# How a three-helix minibinder reads the face of a monooxygenase

The binder covers a mixed surface on its target: one side is helical, with exposed lysines, a histidine and an isoleucine; beside it runs a loop rich in glycine, proline and lysine; and beyond that lie the edges of strands, where arginines sit among small and nonpolar residues. The surface is therefore largely positive, with greasy patches in between. The target is an antibiotic biosynthesis monooxygenase from Evansella, and the sequence used may be one domain of it.

Target sequence: MFVTLRKMVVTEGNGDKVTERFGSPGVIEEQEVFVDLTVMKQKAKRGEEEVIVLMRWESEQHWKQWEKSEVHIAMHKANLGKPKPEYIISAEGGRYEVQAVKTAAEK

Starting binder, 75 residues: SEEEEEDIKGLKAQLEILEEAVKEFEEQTKEFPKEVKEAKKEIKKFRKAIENRDEKAFDIYADIMDKYAPLFLFL

Modelled complex:
């Protein structure tokens, strides 16, 4: 299992723009190799707002196939020509191979 | 091989998108000048890796996407 992460810090009042963009219906969840996407907003903070997006894939190879796919390329092309958001303070990402998953015990 | 050529075609398309995204970003704002400078350097490295069919090309692309995709592509 392979996970990609995006972390965005935005100006106050603009966290919902990020959560709406990543939490809205799209084409990624239609991909067979995709597991899920989780959008999280930092709780109880005044000022800057932090959003984390986690994307889970069945394997790194499946993620690589997505990254090079025509569907993904078309999504990136669709963002060209759009105004750049002024509310982004910082952004970073990462790639992670899942080492362990603990699941609640069944009763 | 046909599979290898399709992989190169996909990476080349992503390269062209990244180049245009940085160009558009610079036309719209002067913010993040350090990130723009660094991104251009990494994109040039990515282009060379594609041209040389370097097996590291995807890793270079992935590093660029981790650091810069949210900023330049809003992703």
């Amino acid at each position: 299992m392979f996970v990609t992460l995006r972390k965005m810090v935005v100006t106050e009042g603009n966290g919902d723009k990020v959560t709406e963009r990543f939490g809205s219906p799209g084409v990624i969840e239609e991909q067979e190799v995709f597991v899920d996407l989780t959008v999280m907003k930092q709780k109880a903070k005044r000022g800057e707002e932090e959003v984390i997006v986690l994307m889970r894939w069945e394997s790194e190879q499946h993620w690589k196939q997505w990254e090079k796919s025509e569907v993904h390329i078309a999504m990136h092309k669709a963002n060209l020509g759009k105004p750049k958001p002024e509310y982004i303070i910082s952004a970073e990402g990462g790639r992670y191979e899942v080492q362990a998953v603990k699941t609640a015990a069944e009763k | 091989s046909e599979e290898e050529e399709e992989d190169i075609k996909g990476l080349k398309a992503q390269l062209e998108i990244l180049e245009e995204a940085v160009k558009e970003f610079e036309e719209q704002t002067k913010e993040f000048p350090k990130e723009v400078k660094e991104a251009k350097k990494e994109i040039k490295k990515f282009r060379k890796a594609i041209e040389n069919r370097d097996e590291k090309a995807f890793d270079i692309y992935a590093d660029i996407m981790d650091k810069y995709a949210p900023l330049f592509l809003f992703l």

Structures and binding effects alike were computed with a structure prediction model, not measured, so whether any of these designs really binds is unknown.

In the starting model, binder helix 1 ran along target residues Lys68, Ile73 and His76 and on to the loop at Leu80 to Lys84. Binder helix 3 placed Phe58 and Tyr61 near the target's Glu67, and Asp63 and Asp66 near its Arg6 and Arg95. The binder's C-terminal tail lay by the target's Arg21. Each step below was compared with the parent sequence, meaning the best design up to that point.

## The middle of helix 1, facing the target's helices

The first step was p.Gln14Leu, and it improved predicted binding, so Leu14 entered the parent sequence. Gln14 had hydrogen-bonded to the backbone of the target's Glu67 and to His76, while also packing on Ile73. Leu14 gave up both hydrogen bonds and packed on Lys68 and Ile73 instead. A likely reason is that a nonpolar side chain suits the isoleucine and the carbon chain of the lysine better than an amide does. Elsewhere, the binder's Leu75 gained a contact with Phe22, while Ile17 lost Leu80 and Met65 lost His76.

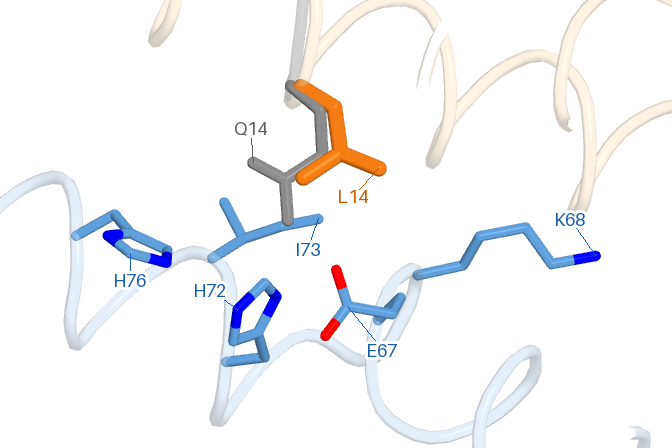
Close-up of p.Gln14Leu, with the old side chain in gray, the new one in orange and target residues Glu67, Lys68, His72, Ile73 and His76 in blue. In every panel, a dashed line is a polar contact in that particular model; the discussion ignores those that don't recur across predictions.

## The C-terminal tail and the first loop

With p.Phe74Trp, in the tail, predicted binding was essentially unchanged, and the parent sequence kept Phe74. The phenylalanine packed on the target's Arg21, Pro85, Tyr87 and Ile88, and its backbone hydrogen-bonded to Arg21. Trp74 kept that backbone bond and the packing on Arg21 and Pro85, but lost Tyr87 and Ile88. Both side chains are large and aromatic, which may be why the exchange was tolerated. Nearby, the salt bridge to the target's Lys84 passed from the binder's Glu24 to its Glu31.

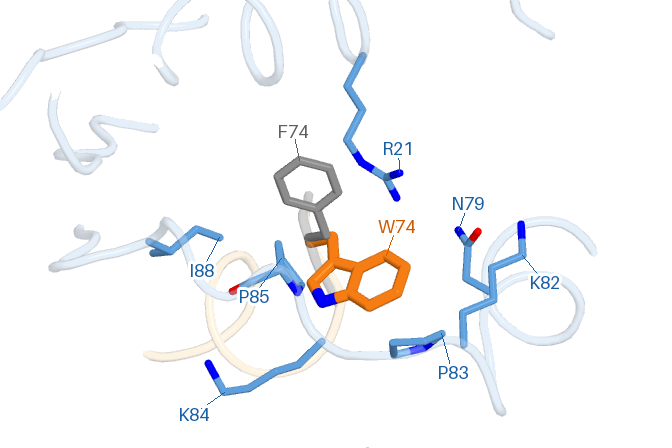
Close-up of p.Phe74Trp, with target residues Arg21, Asn79, Lys82, Pro83, Lys84, Pro85 and Ile88.

Next came p.Phe32Lys, in the loop after helix 1. The modelled interaction stayed about as strong as before, and Phe32 was retained. In the parent sequence, Phe32 made only marginal contact with the target's Ile88 and Ile89; Lys32 made equally slight contact with Ile89 alone. A side chain so loosely engaged probably has little to lose, even when an aromatic ring becomes a charged chain. There were small shifts elsewhere: Pro70 exchanged a contact with Met8 for one with Glu92, and Phe74 lost Tyr87.

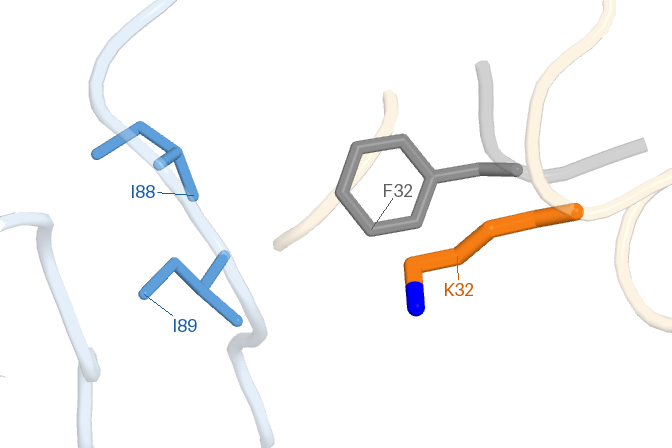
Close-up of p.Phe32Lys, with target residues Ile88 and Ile89.

## Helix 1 at the lysine-rich loop

The replacement p.Gln28Asn, near the end of helix 1, reduced predicted binding, so Gln28 stayed. Its side chain hydrogen-bonded to the backbone of the target's Lys82 and Lys84 and packed on Pro83 and Lys84. Asn28 held no lasting contact with the target at all. Asparagine carries the same amide group on a shorter side chain, so the probable explanation is lost reach, not lost polarity. The binder's Leu75 also lost its contact with Phe22.

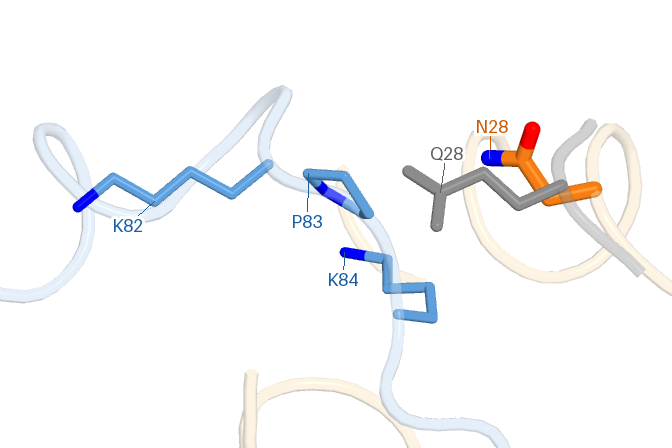
Close-up of p.Gln28Asn, with target residues Lys82, Pro83 and Lys84.

## The end of helix 3, against the strand edge

In the step p.Pro70Ile, the modelled interaction got stronger, and Ile70 joined Leu14 in the parent sequence. Pro70 had packed on the target's Arg6, Met8 and Ala91. Ile70 packed on Ile88, Ser90 and Ala91, a less charged set of neighbors. The larger nonpolar side chain probably suits this patch better than the compact proline ring. The surroundings moved too: the neighboring Ala69 gained Ala91 and Glu92, and Asp7 gained packing on Lys68. Against that, Glu24 lost its salt bridge with Lys84, Leu73 lost His76 and Leu75 lost Phe22.

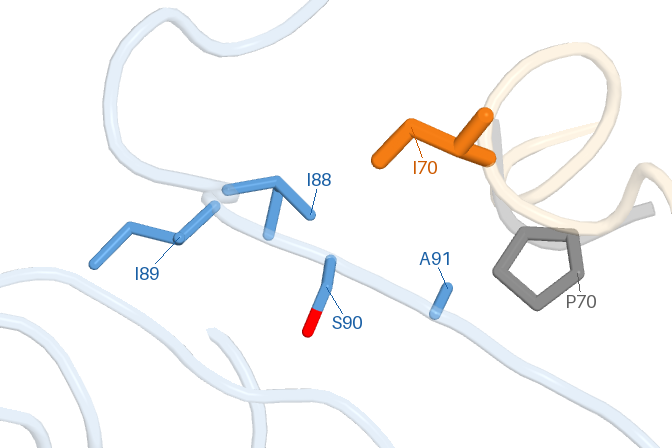
Close-up of p.Pro70Ile, the old binder laid onto the new pose, with target residues Ile88, Ile89, Ser90 and Ala91.

The same position was then given a smaller branched side chain, p.Ile70Val. Predicted binding did not change appreciably, and Ile70 was kept. Val70 only grazed Ile88 and Ala91 and no longer touched Ser90, while the Glu24 salt bridge with Lys84 returned. Valine is also branched and nonpolar, which may be enough here; the thinner contacts alone would have suggested a loss that the prediction did not show.

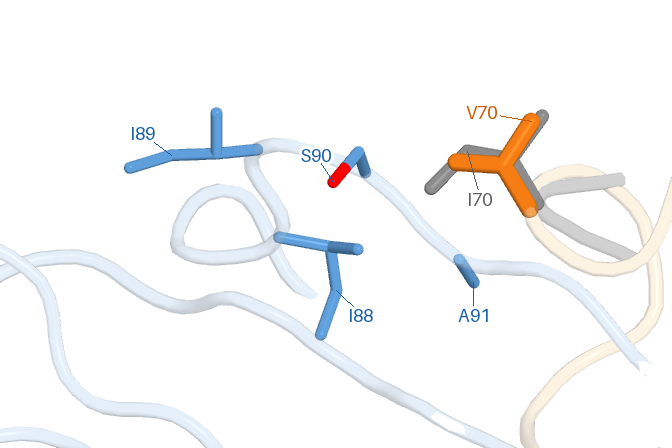
Close-up of p.Ile70Val, with target residues Ile88, Ile89, Ser90 and Ala91.

## The first loop and the neighboring turn of helix 1

For p.Glu31His, predicted binding was unchanged, and the parent sequence stayed as it was. Glu31, in the loop after helix 1, had no stable contact with the target, and neither did His31. With nothing engaged before or after, a neutral result is unsurprising. The one difference was at Glu24, which regained its salt bridge with the target's Lys84.

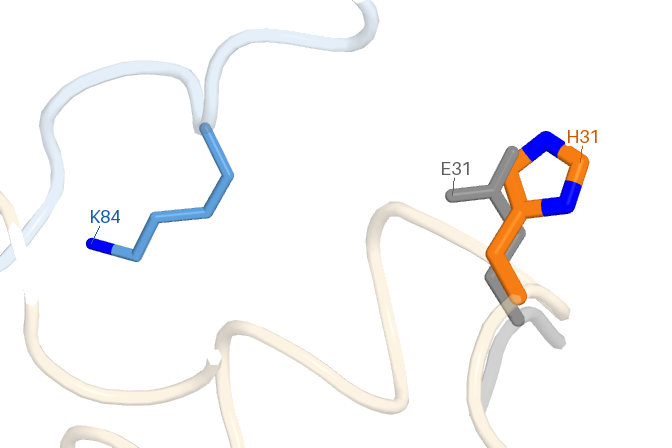
Close-up of p.Glu31His, with target residue Lys84.

A second replacement there, p.Glu31Gln, likewise left the modelled interaction level with the parent sequence and was not carried forward. Gln31 came just within touch of the target's Glu86, and Glu24 again paired with Lys84. Removing the negative charge evidently cost little in the prediction, presumably because that charge was not engaged in the parent model.

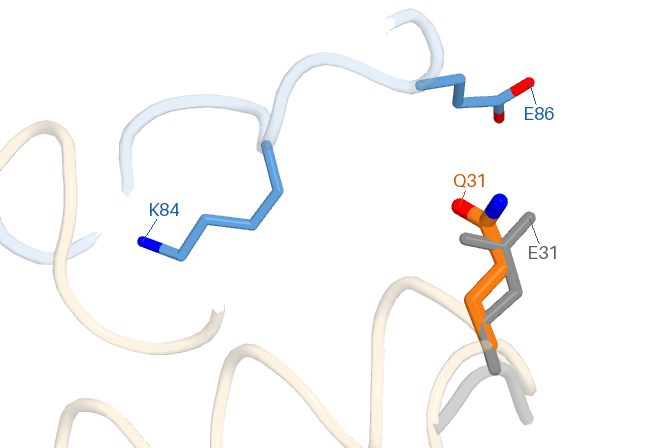
Close-up of p.Glu31Gln, with target residues Lys84 and Glu86.

One turn back into helix 1, p.Glu24Asp also gave no real change in predicted binding, and Glu24 remained. The glutamate packed on the target's Leu80 and its side chain hydrogen-bonded to the backbone of Gly81. Asp24 kept the hydrogen bond but lost the packing on Leu80. The shorter acid still offers the same polar group, which may be what let it stand in.

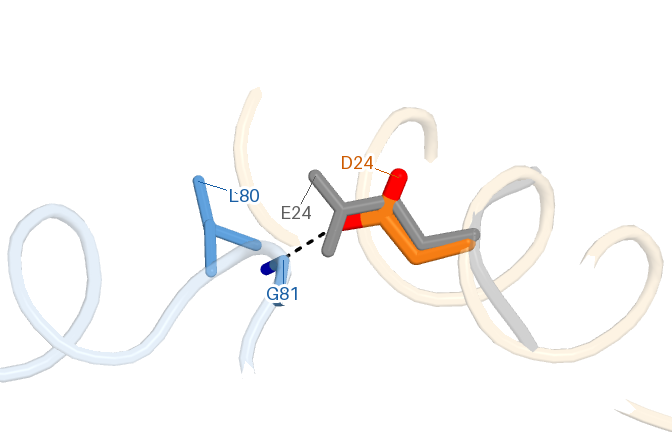
Close-up of p.Glu24Asp, with target residues Leu80 and Gly81.

## Across helices 3, 1 and 2

On helix 3, p.Asp63Ser left predicted binding about where it was, and Asp63 stayed in place. The aspartate formed a salt bridge with the target's Arg95; Ser63 formed a hydrogen bond to the same arginine. A small polar group that can still bond to Arg95 appears sufficient here, even without the charge.

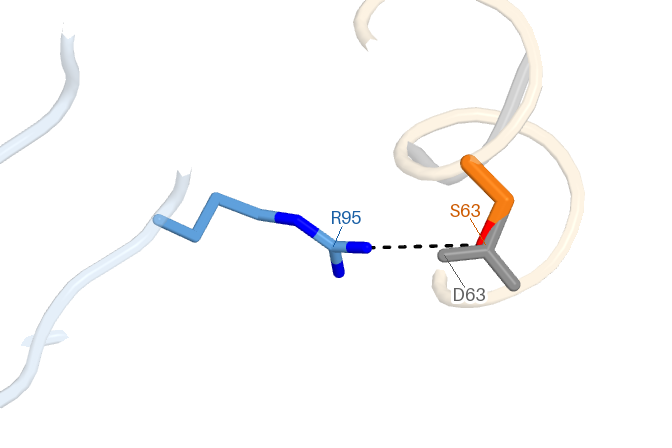
Close-up of p.Asp63Ser, with target residue Arg95.

Back on helix 1, p.Glu24Met produced no clear shift in the modelled interaction, and Glu24 was kept once more. Met24 packed on Leu80 and Gly81 but lost the hydrogen bond to the Gly81 backbone. Methionine is nonpolar and about as long as glutamate, so packing may have made up for the lost bond. The area rearranged as well: Gln28 now hydrogen-bonded to the backbone of Gly81 instead of Lys82 and Lys84, Phe32 and Ile70 reached Lys84, and Asp7 lost its packing on Lys68.

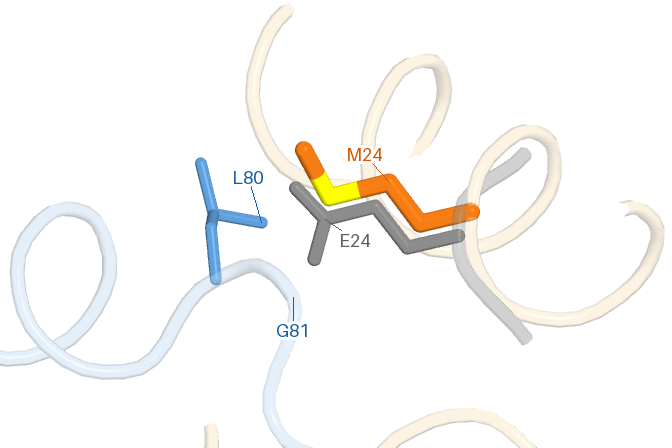
Close-up of p.Glu24Met, with target residues Leu80 and Gly81.

The step p.Glu42Lys, on helix 2, had no appreciable effect on predicted binding, and the parent sequence was unaltered. Neither Glu42 nor Lys42 had a lasting contact with the target, so even a reversal of charge had nothing nearby to act on. Two distant contacts differed: Thr29 gained Lys84 and Phe74 lost Ile88.

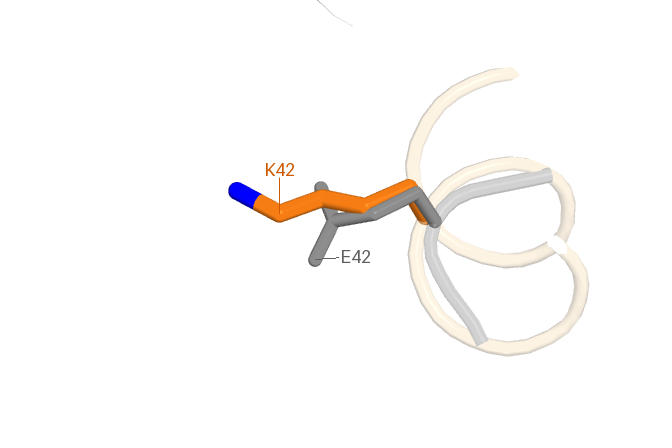
Close-up of p.Glu42Lys, where no target residue is close enough to be drawn.

With p.Phe25Val, on helix 1, the modelled interaction was again no stronger or weaker to any meaningful degree, and Phe25 was retained. Phe25 packed on the target's Lys84, and so did Val25, although Gln28 lost its packing on Pro83. It seems that a nonpolar side chain is enough against this lysine and that an aromatic ring is not essential.

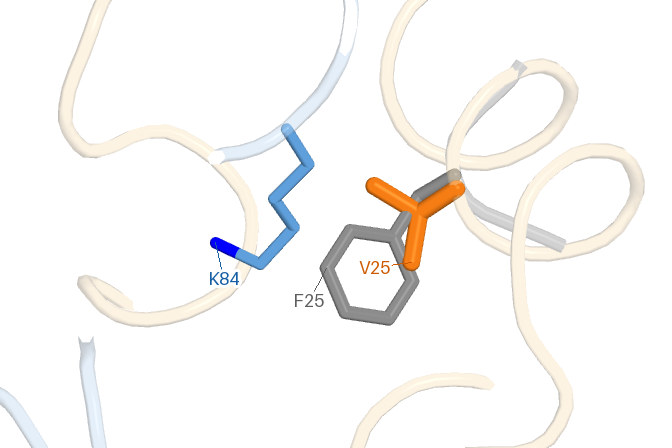
Close-up of p.Phe25Val, with target residue Lys84.

## Helix 3 against the paired arginines

The replacement p.Asp66Lys weakened the modelled interaction, so the parent sequence kept Asp66. The aspartate made salt bridges with the target's Arg6 and Arg95, shared a backbone-to-backbone hydrogen bond with Gly93, and packed on Gly93 and Gly94. Lys66 kept the backbone bond and the Gly93 contact but lost both salt bridges. Setting a positive charge beside two arginines, where a negative one had been, is the likely cause. Leu73 gained packing and a backbone hydrogen bond to Arg6, yet the prediction still fell.

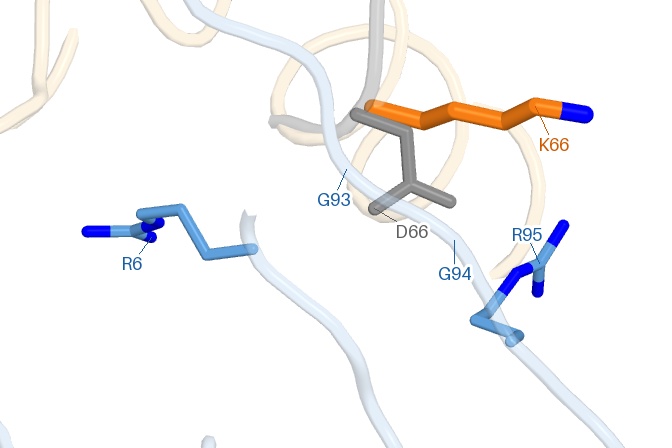
Close-up of p.Asp66Lys, with target residues Arg6, Gly93, Gly94 and Arg95.

## The first turns of helix 1, around Lys68

At the start of helix 1, p.Gly10Lys left predicted binding much the same, and Gly10 stayed. Glycine had only brushed the target's Lys68 and Ile73. Lys10 packed on Lys68, but Asp7, Leu11 and Leu14 all lost their packing on that residue. The new contact may simply have taken the place of the old ones, for no net gain.

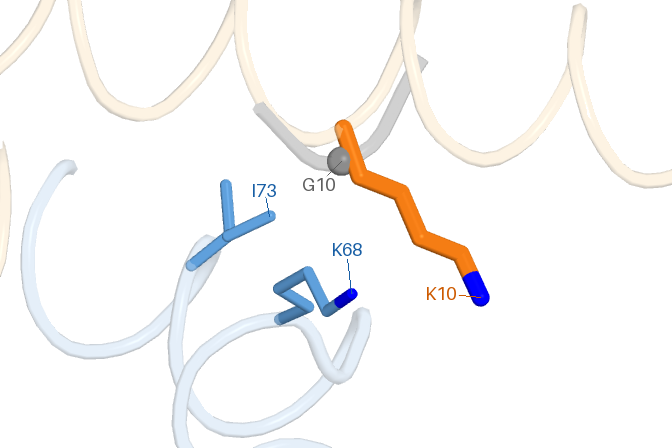
Close-up of p.Gly10Lys, with target residues Lys68 and Ile73.

The prediction was equally indifferent to p.Asp7Glu, and Asp7 remained. Both acids packed on the target's Lys68 and formed a salt bridge with it. Since the negative charge was preserved, the extra length appears to matter little.

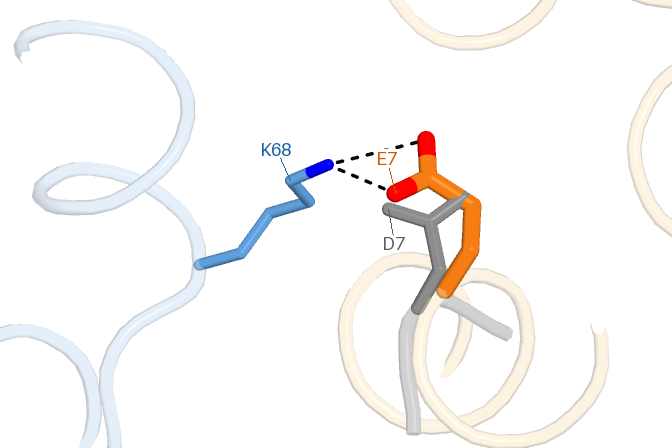
Close-up of p.Asp7Glu, with target residue Lys68.

Finally, p.Leu14Ile returned to the position of the first step. Predicted binding held steady, and Leu14 was kept. Ile14 packed on Lys68 and Ile73 just as leucine did, while Asp7 lost its packing on Lys68. The two side chains are equal in size and both nonpolar, which fits the even result.

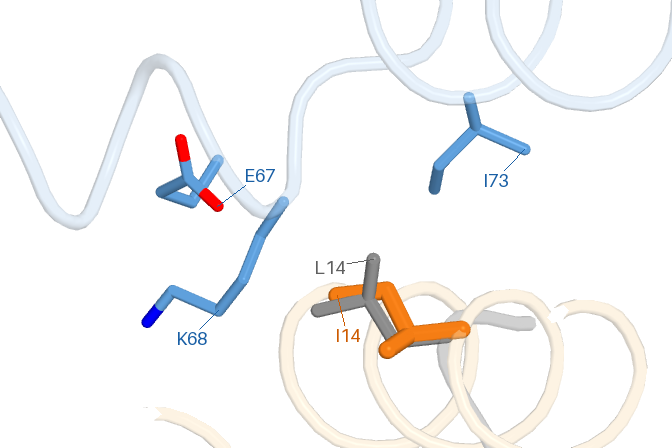
Close-up of p.Leu14Ile, with target residues Glu67, Lys68 and Ile73.

## The resulting complex

The best design overall was the parent sequence that carried p.Gln14Leu and p.Pro70Ile together. Its predicted binding was far better than that of the starting binder, and its interface was modelled with confidence.

Final binder: SEEEEEDIKGLKALLEILEEAVKEFEEQTKEFPKEVKEAKKEIKKFRKAIENRDEKAFDIYADIMDKYAILFLFL

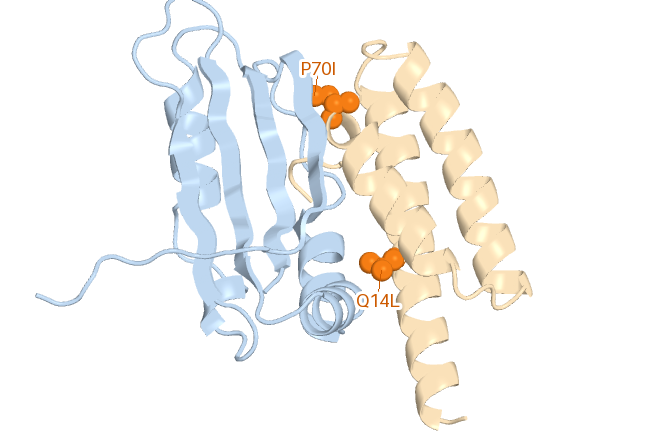
The whole final complex, target in pale blue and binder in pale orange, with the side chains that differ from the start as orange spheres.

## What this target wants from a binder

The predictions favor a nonpolar residue at binder position 14, against the target's Lys68 and Ile73: leucine and isoleucine did equally well, and glutamine did less well despite its hydrogen bonds. They also favor a branched nonpolar residue at position 70, near Ile88 and Ala91, where isoleucine and valine were level and isoleucine outdid proline.

Two polar positions deserve protection. Position 28 needs a side chain long enough to reach the backbone of the lysine-rich loop, and glutamine managed this where asparagine did not. Position 66 calls for a negative charge beside Arg6 and Arg95; lysine there is best avoided. Close by, position 63 is more forgiving, since serine served as well as aspartate.

Other contacts allow more choice. Position 7 accepted either acid against Lys68, position 25 accepted phenylalanine or valine against Lys84, and position 74 accepted either of two large aromatics. Position 24 tolerated a shorter acid or a methionine. Positions 10, 31, 32 and 42 gave no predicted benefit from the replacements tried, so they look like poor places to seek strength. Phe58 and Tyr61 contact the target's helices in the final model but were never varied, so their importance remains an open question.